# A two-helix minibinder on the surface of ribosome-binding factor A

The surface this binder covers on bacterial ribosome-binding factor A runs from a helix bearing charged and polar side chains, across hydrophobic loops and a short strand, to a helix much later in the chain. The binder has 64 residues arranged in two helices. Every structure and effect on binding described here is computed rather than measured.

Target sequence: MSRQDKVAEAIRQEVSIIIHDKLKDPRVGFVTITNVEITHDLRFAKIFFSVLGNEEAYTKTKLALDSSLGFIRKLTAQRLNLRFAPEIAFYEDRSSEYSVRIEEILNQIKEHNEQDEPKKSRRSDKKT

Starting binder: SEEEKRERKRELQKAFKKIFHPISELYLEFKRKGLLTGELEERFKSMMIGAKRAYDELEKLIEQ

Modelled complex:
Amino acid sequence: MSRQDKVAEAIRQEVSIIIHDKLKDPRVGFVTITNVEITHDLRFAKIFFSVLGNEEAYTKTKLALDSSLGFIRKLTAQRLNLRFAPEIAFYEDRSSEYSVRIEEILNQIKEHNEQDEPKKSRRSDKKT
Amino acid sequence: SEEEKRERKRELQKAFKKIFHPISELYLEFKRKGLLTGELEERFKSMMIGAKRAYDELEKLIEQ
């Protein structure tokens, strides 16, 4: 594992802890920090997050994280003893638990049930 | 009573995030290591979704 990869994983873990333990904004949903991509010079980090919920949950969470960028950046640098706090930005990651392939599988089930309108936002009952 | 409802919701959210966070971290660790089979991956997803649904149901009860 490269040094760059180790720093990226350390940032991912610390940002996850900070969001869980320190952010009190009720707009923050059930968030998972899925990945961090950092530049070789360690000056810029893209932080990817997933949310359990609908589009509204993603939007509210993104707004809360963006409004807390400075706080998160400062604490992360302090806890990791980084000489310079990297610039950070949050990006939605919809590929982890709620991938396009899950939607494709649901569409195949829908073909077998022509009258079945998607109700994923209301119920989780599975008939098959 | 509205202030009490908000305090109860905050405590509920804190409690469920304490459950959700470590499960999601284990999920990521095992997924990155290539140790998740399809069945095991679905079990992890089911645990996280279940926690979220239980939270949503309890939050609704507090609103009543």

At the start, binder residues F16, K17 and F20 on helix 1, and K52 and Y55 on helix 2, gather around the target's loop residue F30. Farther along helix 1, E25 and R32 form salt bridges with target R12 and E9, respectively. Each trial modifies the baseline, meaning the best design so far, and is compared with it.

## Trial 1: F20D

After F20D, the predicted affinity for the target is lower. In the baseline, binder F20 rests against target F30, V31 and L52; with aspartate, the binder cannot be placed reliably. A short carboxylate is probably a poor match for this nonpolar patch, since burying it costs hydration. F20 stays.

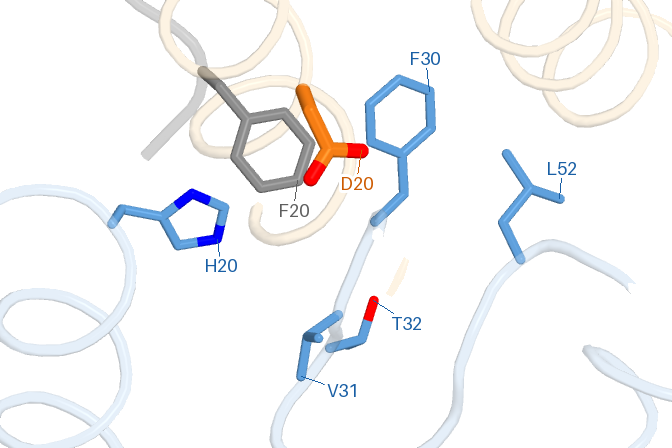
F20D beside target H20, F30, V31, T32 and L52, with the old side chain gray, the new one orange and target residues blue. Each close-up shows one of several predicted models, with close polar atoms joined by dashes; a bond that most other predictions lack is treated as absent in the text.

## Trial 2: F20A

Put simply, F20A is predicted to make the binder stick less tightly. Again no dependable pose emerges, and the edit is dropped. Alanine removes the ring without adding charge, which suggests that the patch around target F30 needs a side chain large enough to cover it.

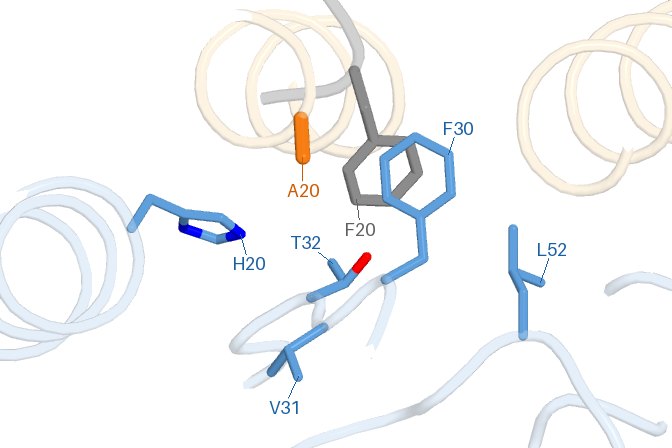
F20A with target H20, F30, V31, T32 and L52.

## Trial 3: F20R+R32K+E39K

For modelled binding, F20R+R32K+E39K is strongly detrimental. The binder trades its ring at position 20 for a positive charge and shortens the side chain that paired with target E9, while E39, on helix 2, had no lasting contact to lose. The earlier trials make F20R the likely cause, but the pose is uncertain and the edits are not separated. None is kept.

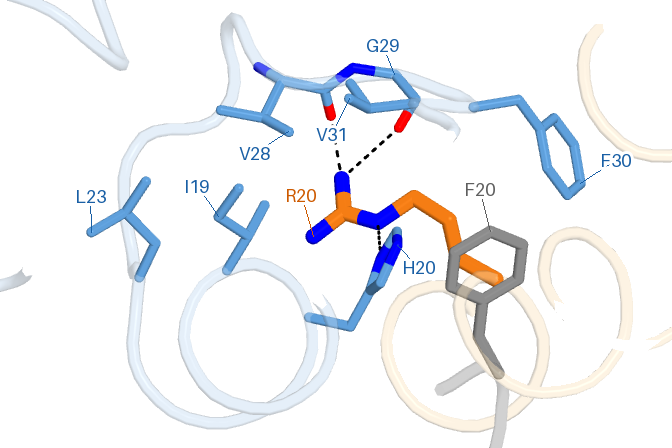
F20R among target I19, H20, L23 and V28 through V31.

## Trial 4: F20Y

After F20Y, the computed affinity is much higher. Tyrosine preserves the packing against target F30, V31 and L52 and adds a hydrogen bond to T32 on the target's strand. Binder K18 also comes to rest on target H20. The site appears to suit an aromatic ring with a polar tip, able to cover the hydrophobic patch and meet a partner at its edge. This variant becomes the baseline.

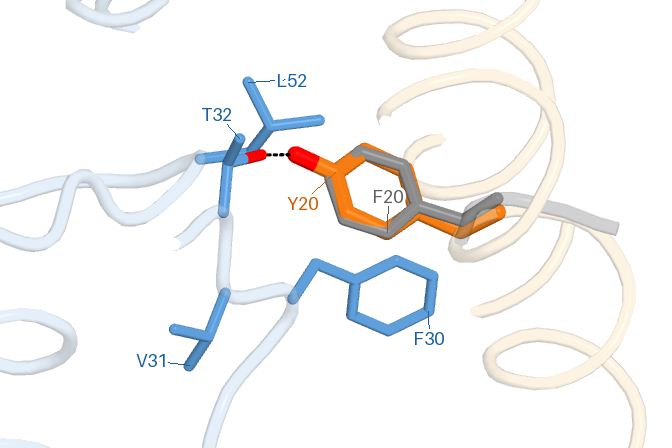
F20Y with target F30, V31, T32 and L52.

## Trial 5: S1G+H21F+L40I

With S1G+H21F+L40I, the binder is expected to stick about as tightly as before. On helix 1, F21 retains histidine's contacts with target S16 and H20 and also reaches I17, but binder K18 leaves target H20. The gain and loss may offset each other. Binder positions 1 and 40 make no steady contact in either version, and the baseline is unchanged.

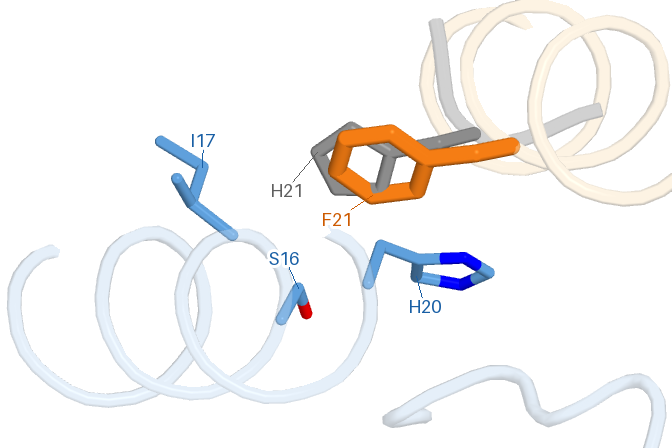
H21F beside target S16, I17 and H20.

## Trial 6: F16L+L28I+R32Q+Y55R

For predicted binding, F16L+L28I+R32Q+Y55R is highly unfavorable. In the baseline, binder F16 and Y55 lie against target F30, binder L28 meets target T32 and Y98, and binder R32 pairs with target E9. The variant has no trustworthy pose and is discarded. Removing two aromatic rings and a salt-bridging charge plausibly weakens separate parts of the interface at once, though each edit's share is unknown.

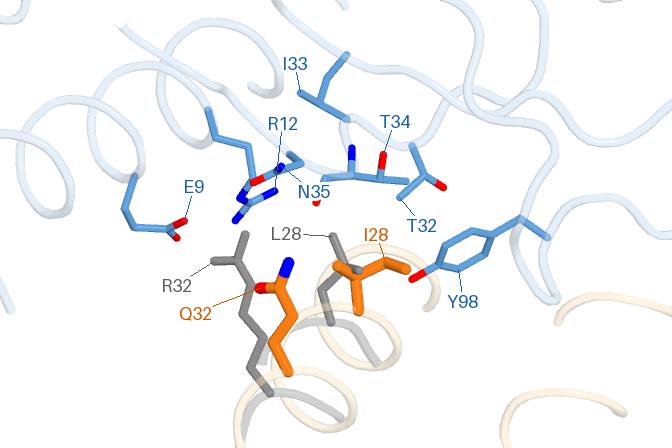
L28I and R32Q, with the variant laid onto the earlier design's pose, near target E9, R12, T32 through N35 and Y98.

## Trial 7: Q13T+Y27V+K45R

After Q13T+Y27V+K45R, the modelled affinity is much lower. Binder Q13 had a hydrogen bond to the backbone of target P26, whereas the shorter threonine only grazes target F30. Binder V27 loses tyrosine's contact with target Y98, and R45 loses lysine's faint contact with target E97. The binder shifts, its L28 moving from target T32 to R12. Lost reach and two β-branched residues in helix 1 could both contribute. The baseline stands.

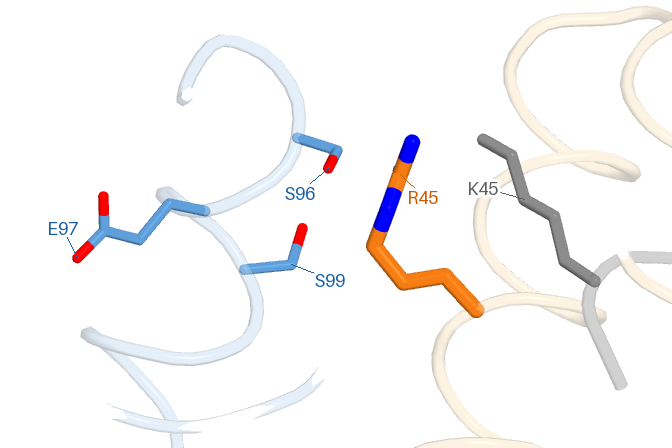
K45R with target S96, E97 and S99.

## Trial 8: K31A+A51T+D56E

In short, K31A+A51T+D56E loosens the binder's predicted hold. K31A removes a salt bridge from helix 1 to target E97. On helix 2, A51T loses a marginal contact with target F30, while position 56 remains without a partner. The pose changes, and binder Y20 parts from target V31. The missing salt bridge is one possible cause among these changes. The edits are set aside.

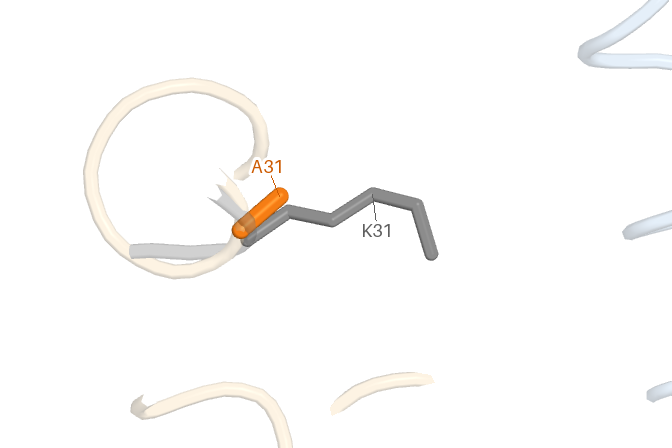
K31A, with the old binder laid onto the new pose and no target residue close enough to draw.

## Trial 9: K17R+Y20M+Y27H

For computed binding, K17R+Y20M+Y27H is severely detrimental. Of tyrosine's target partners, binder M20 keeps F30 but gives up V31, L52 and the hydrogen bond to T32. In the altered pose, binder R17 bonds to the backbone of target L23 as well as V28 and leans on H20 instead of F30; binder H27 still meets target Y98. The result fits a preference for a ring at position 20 without isolating it. Nothing carries forward.

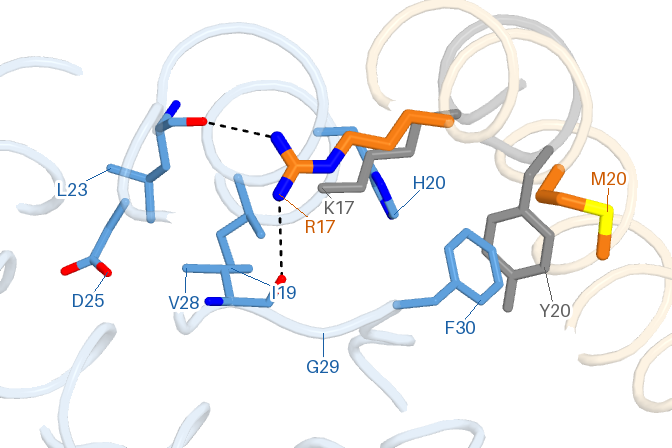
K17R and Y20M among target I19, H20, L23, D25 and V28 through F30.

## Trial 10: K18Y+K45Y+R53L

After K18Y+K45Y+R53L, the expected affinity is about the same. Binder Y18 rests on target H20 as lysine did. On helix 2, Y45 spreads across target Y98, R101, I102 and I105, where lysine had only brushed E97, and binder L53 newly reaches target I109. The contacts do not explain why this extra packing brings no gain. The baseline is retained.

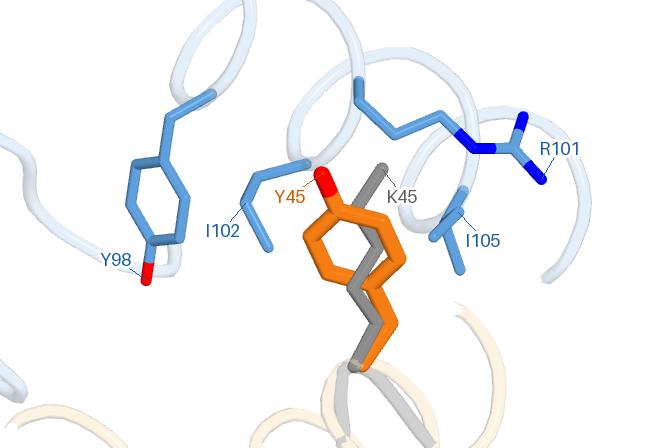
K45Y, with the old binder laid onto the new pose, beside target Y98, R101, I102 and I105.

## Trial 11: I19A+H21F+K31L+G38P

Put simply, I19A+H21F+K31L+G38P makes the binder stick more tightly in the prediction. K31L exchanges the salt bridge to target E97 for packing against E97, Y98 and R101, and binder F21 again reaches target I17. Binder positions 19 and 38 have no stable target contact before or after.

The binder also resettles. Its S24 bonds to target T32, its Y27 meets target R101, and its E41 forms a salt bridge with that arginine. Meanwhile, binder F16 draws back from target F30, and binder Y20 loses target V31 and the bond to T32. Leucine may suit the ring and aliphatic stems presented by the target's later helix, but no single edit can be credited. All four enter the baseline.

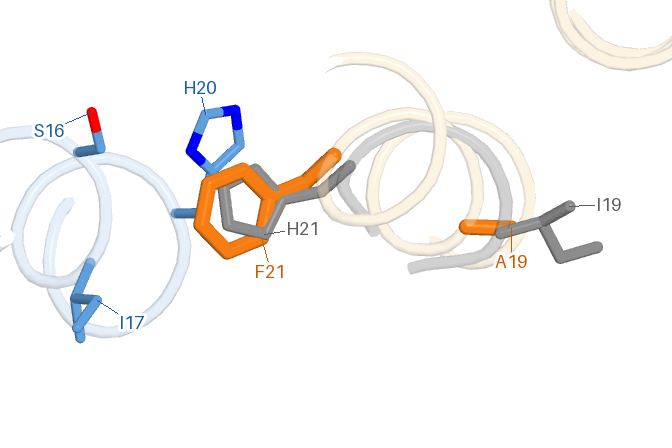
H21F and I19A, with the old binder laid onto the new pose, near target S16, I17 and H20.

## Trial 12: K17G+E25D+K45T

For predicted binding, K17G+E25D+K45T is detrimental. Glycine at binder position 17 forfeits the hydrogen bond to the target's V28 backbone and the packing on F30, and may also loosen helix 1. Binder D25 still pairs with target R12 but no longer bonds to S16. Binder T45 keeps target I105 but lacks lysine's salt bridge to E104. Each shorter side chain gives up a polar interaction, suggesting that reach matters. The set is rejected.

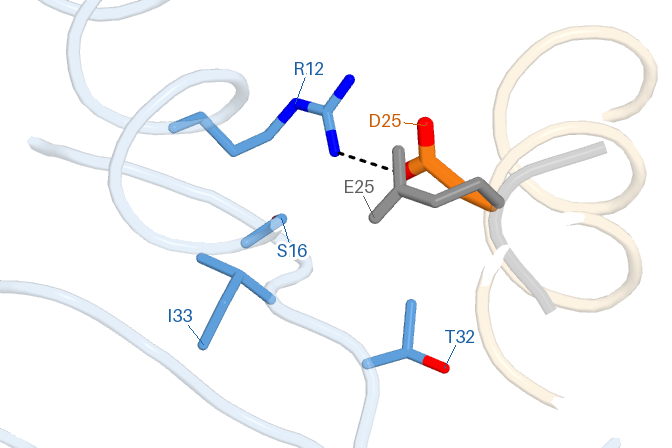
E25D with target R12, S16, T32 and I33.

## Trial 13: S1G+K9L+L40I

After S1G+K9L+L40I, the computed affinity is higher. These positions lie at the binder's N terminus, in helix 1 and in helix 2, and none holds a target contact before or after, so the interface offers no explanation. S1G and L40I also appeared in the neutral fifth trial, but the different background prevents assigning the gain to K9L. All three join the baseline.

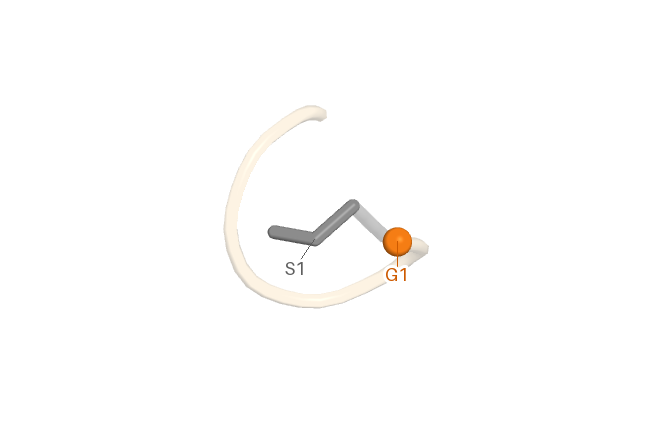
S1G, with no target residue near enough to draw.

## Trial 14: F21W+E25Q+L28K+R32E

With F21W+E25Q+L28K+R32E, the binder is expected to stick less tightly. Binder W21 touches the same target residues as phenylalanine. E25Q reduces the salt bridge with target R12 to a hydrogen bond, and R32E abolishes the one with target E9. Binder K28 keeps target Y98 and gains a bond to the T34 backbone, but brings positive charge close to R12. Poorer charge matching along helix 1 is a reasonable reading. The baseline remains.

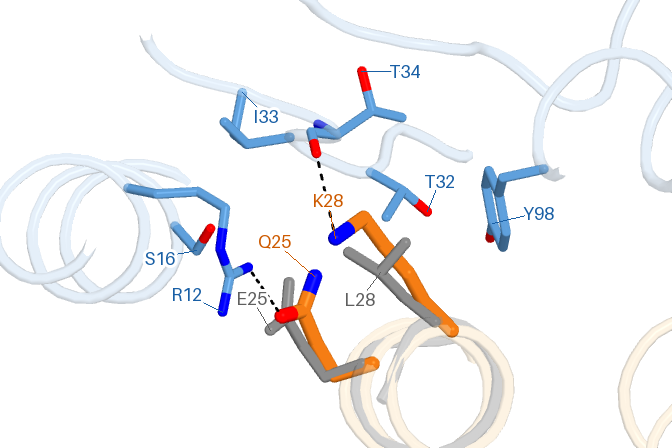
L28K and E25Q with target R12, S16, T32 through T34 and Y98.

## Trial 15: F16L+L36M+A51V

For modelled binding, F16L+L36M+A51V is roughly neutral. Binder position 16 only skims target F30 with either side chain, while V51 sits against that ring more fully than alanine did. In the binder's loop, M36 loses a slight contact with target R101. Elsewhere, binder K17 gains a bond to the target's P26 backbone, while binder E25 and L31 release target S16 and E97, respectively. These changes may balance, and the edits are not adopted.

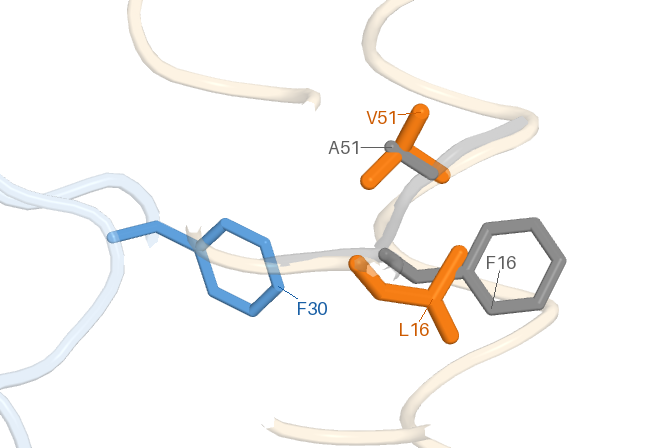
A51V and F16L around target F30.

## Trial 16: S24E

After S24E, the predicted affinity is much lower. Both serine and glutamate at this helix 1 position hydrogen-bond to target T32, but with glutamate, binder Y20 loses its packing on target L52. The longer, charged side chain probably crowds the site or is costly to bury, a penalty that keeping the hydrogen bond does not offset. S24 stays.

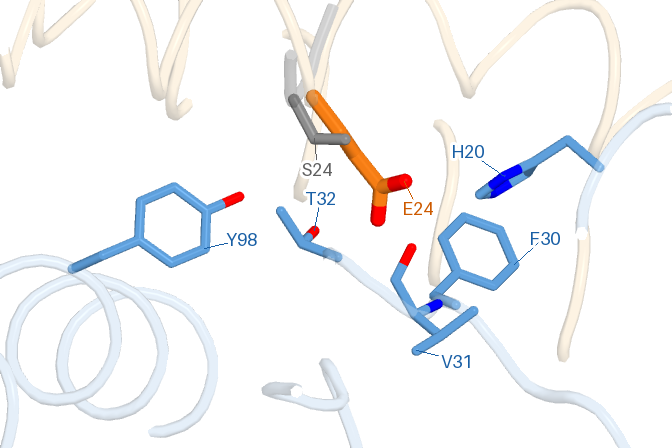
S24E among target H20, F30, V31, T32 and Y98.

## The resulting design and what the target asks of a binder

The best design is that of trial 13, which carries S1G+K9L+I19A+F20Y+H21F+K31L+G38P+L40I, accumulated from trials 4, 11 and 13. It is predicted to bind far better than the start, and its interface is modelled with confidence.

Final binder: GEEEKRERLRELQKAFKKAYFPISELYLEFLRKGLLTPEIEERFKSMMIGAKRAYDELEKLIEQ

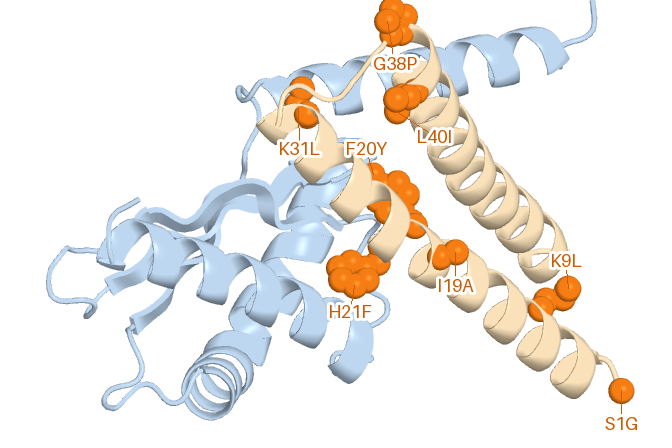
The whole final complex, with the target pale blue, the binder pale orange and side chains that differ from the start as orange spheres.

The predictions favor an aromatic residue at binder position 20, tyrosine above the others tried, against target F30 and L52, with binder K17, K52 and Y55 also surrounding F30. Nearby, they favor a small polar serine at position 24 facing target T32. Positions 20 and 24 have the firmest evidence, since single edits test them.

Combined edits suggest the rest. The favored design places hydrophobic F21 against target S16, I17 and H20, and binder Y27, L28 and L31 around target Y98. Long charged side chains at binder positions 25, 32, 41 and 45 complement target R12, E9, R101 and E104, respectively, while binder M48 and I49 cover target I105. The predictions argue against small or charged residues at position 20, glutamate at position 24 and, more tentatively, shortening or reversing the charged side chains that reach the target.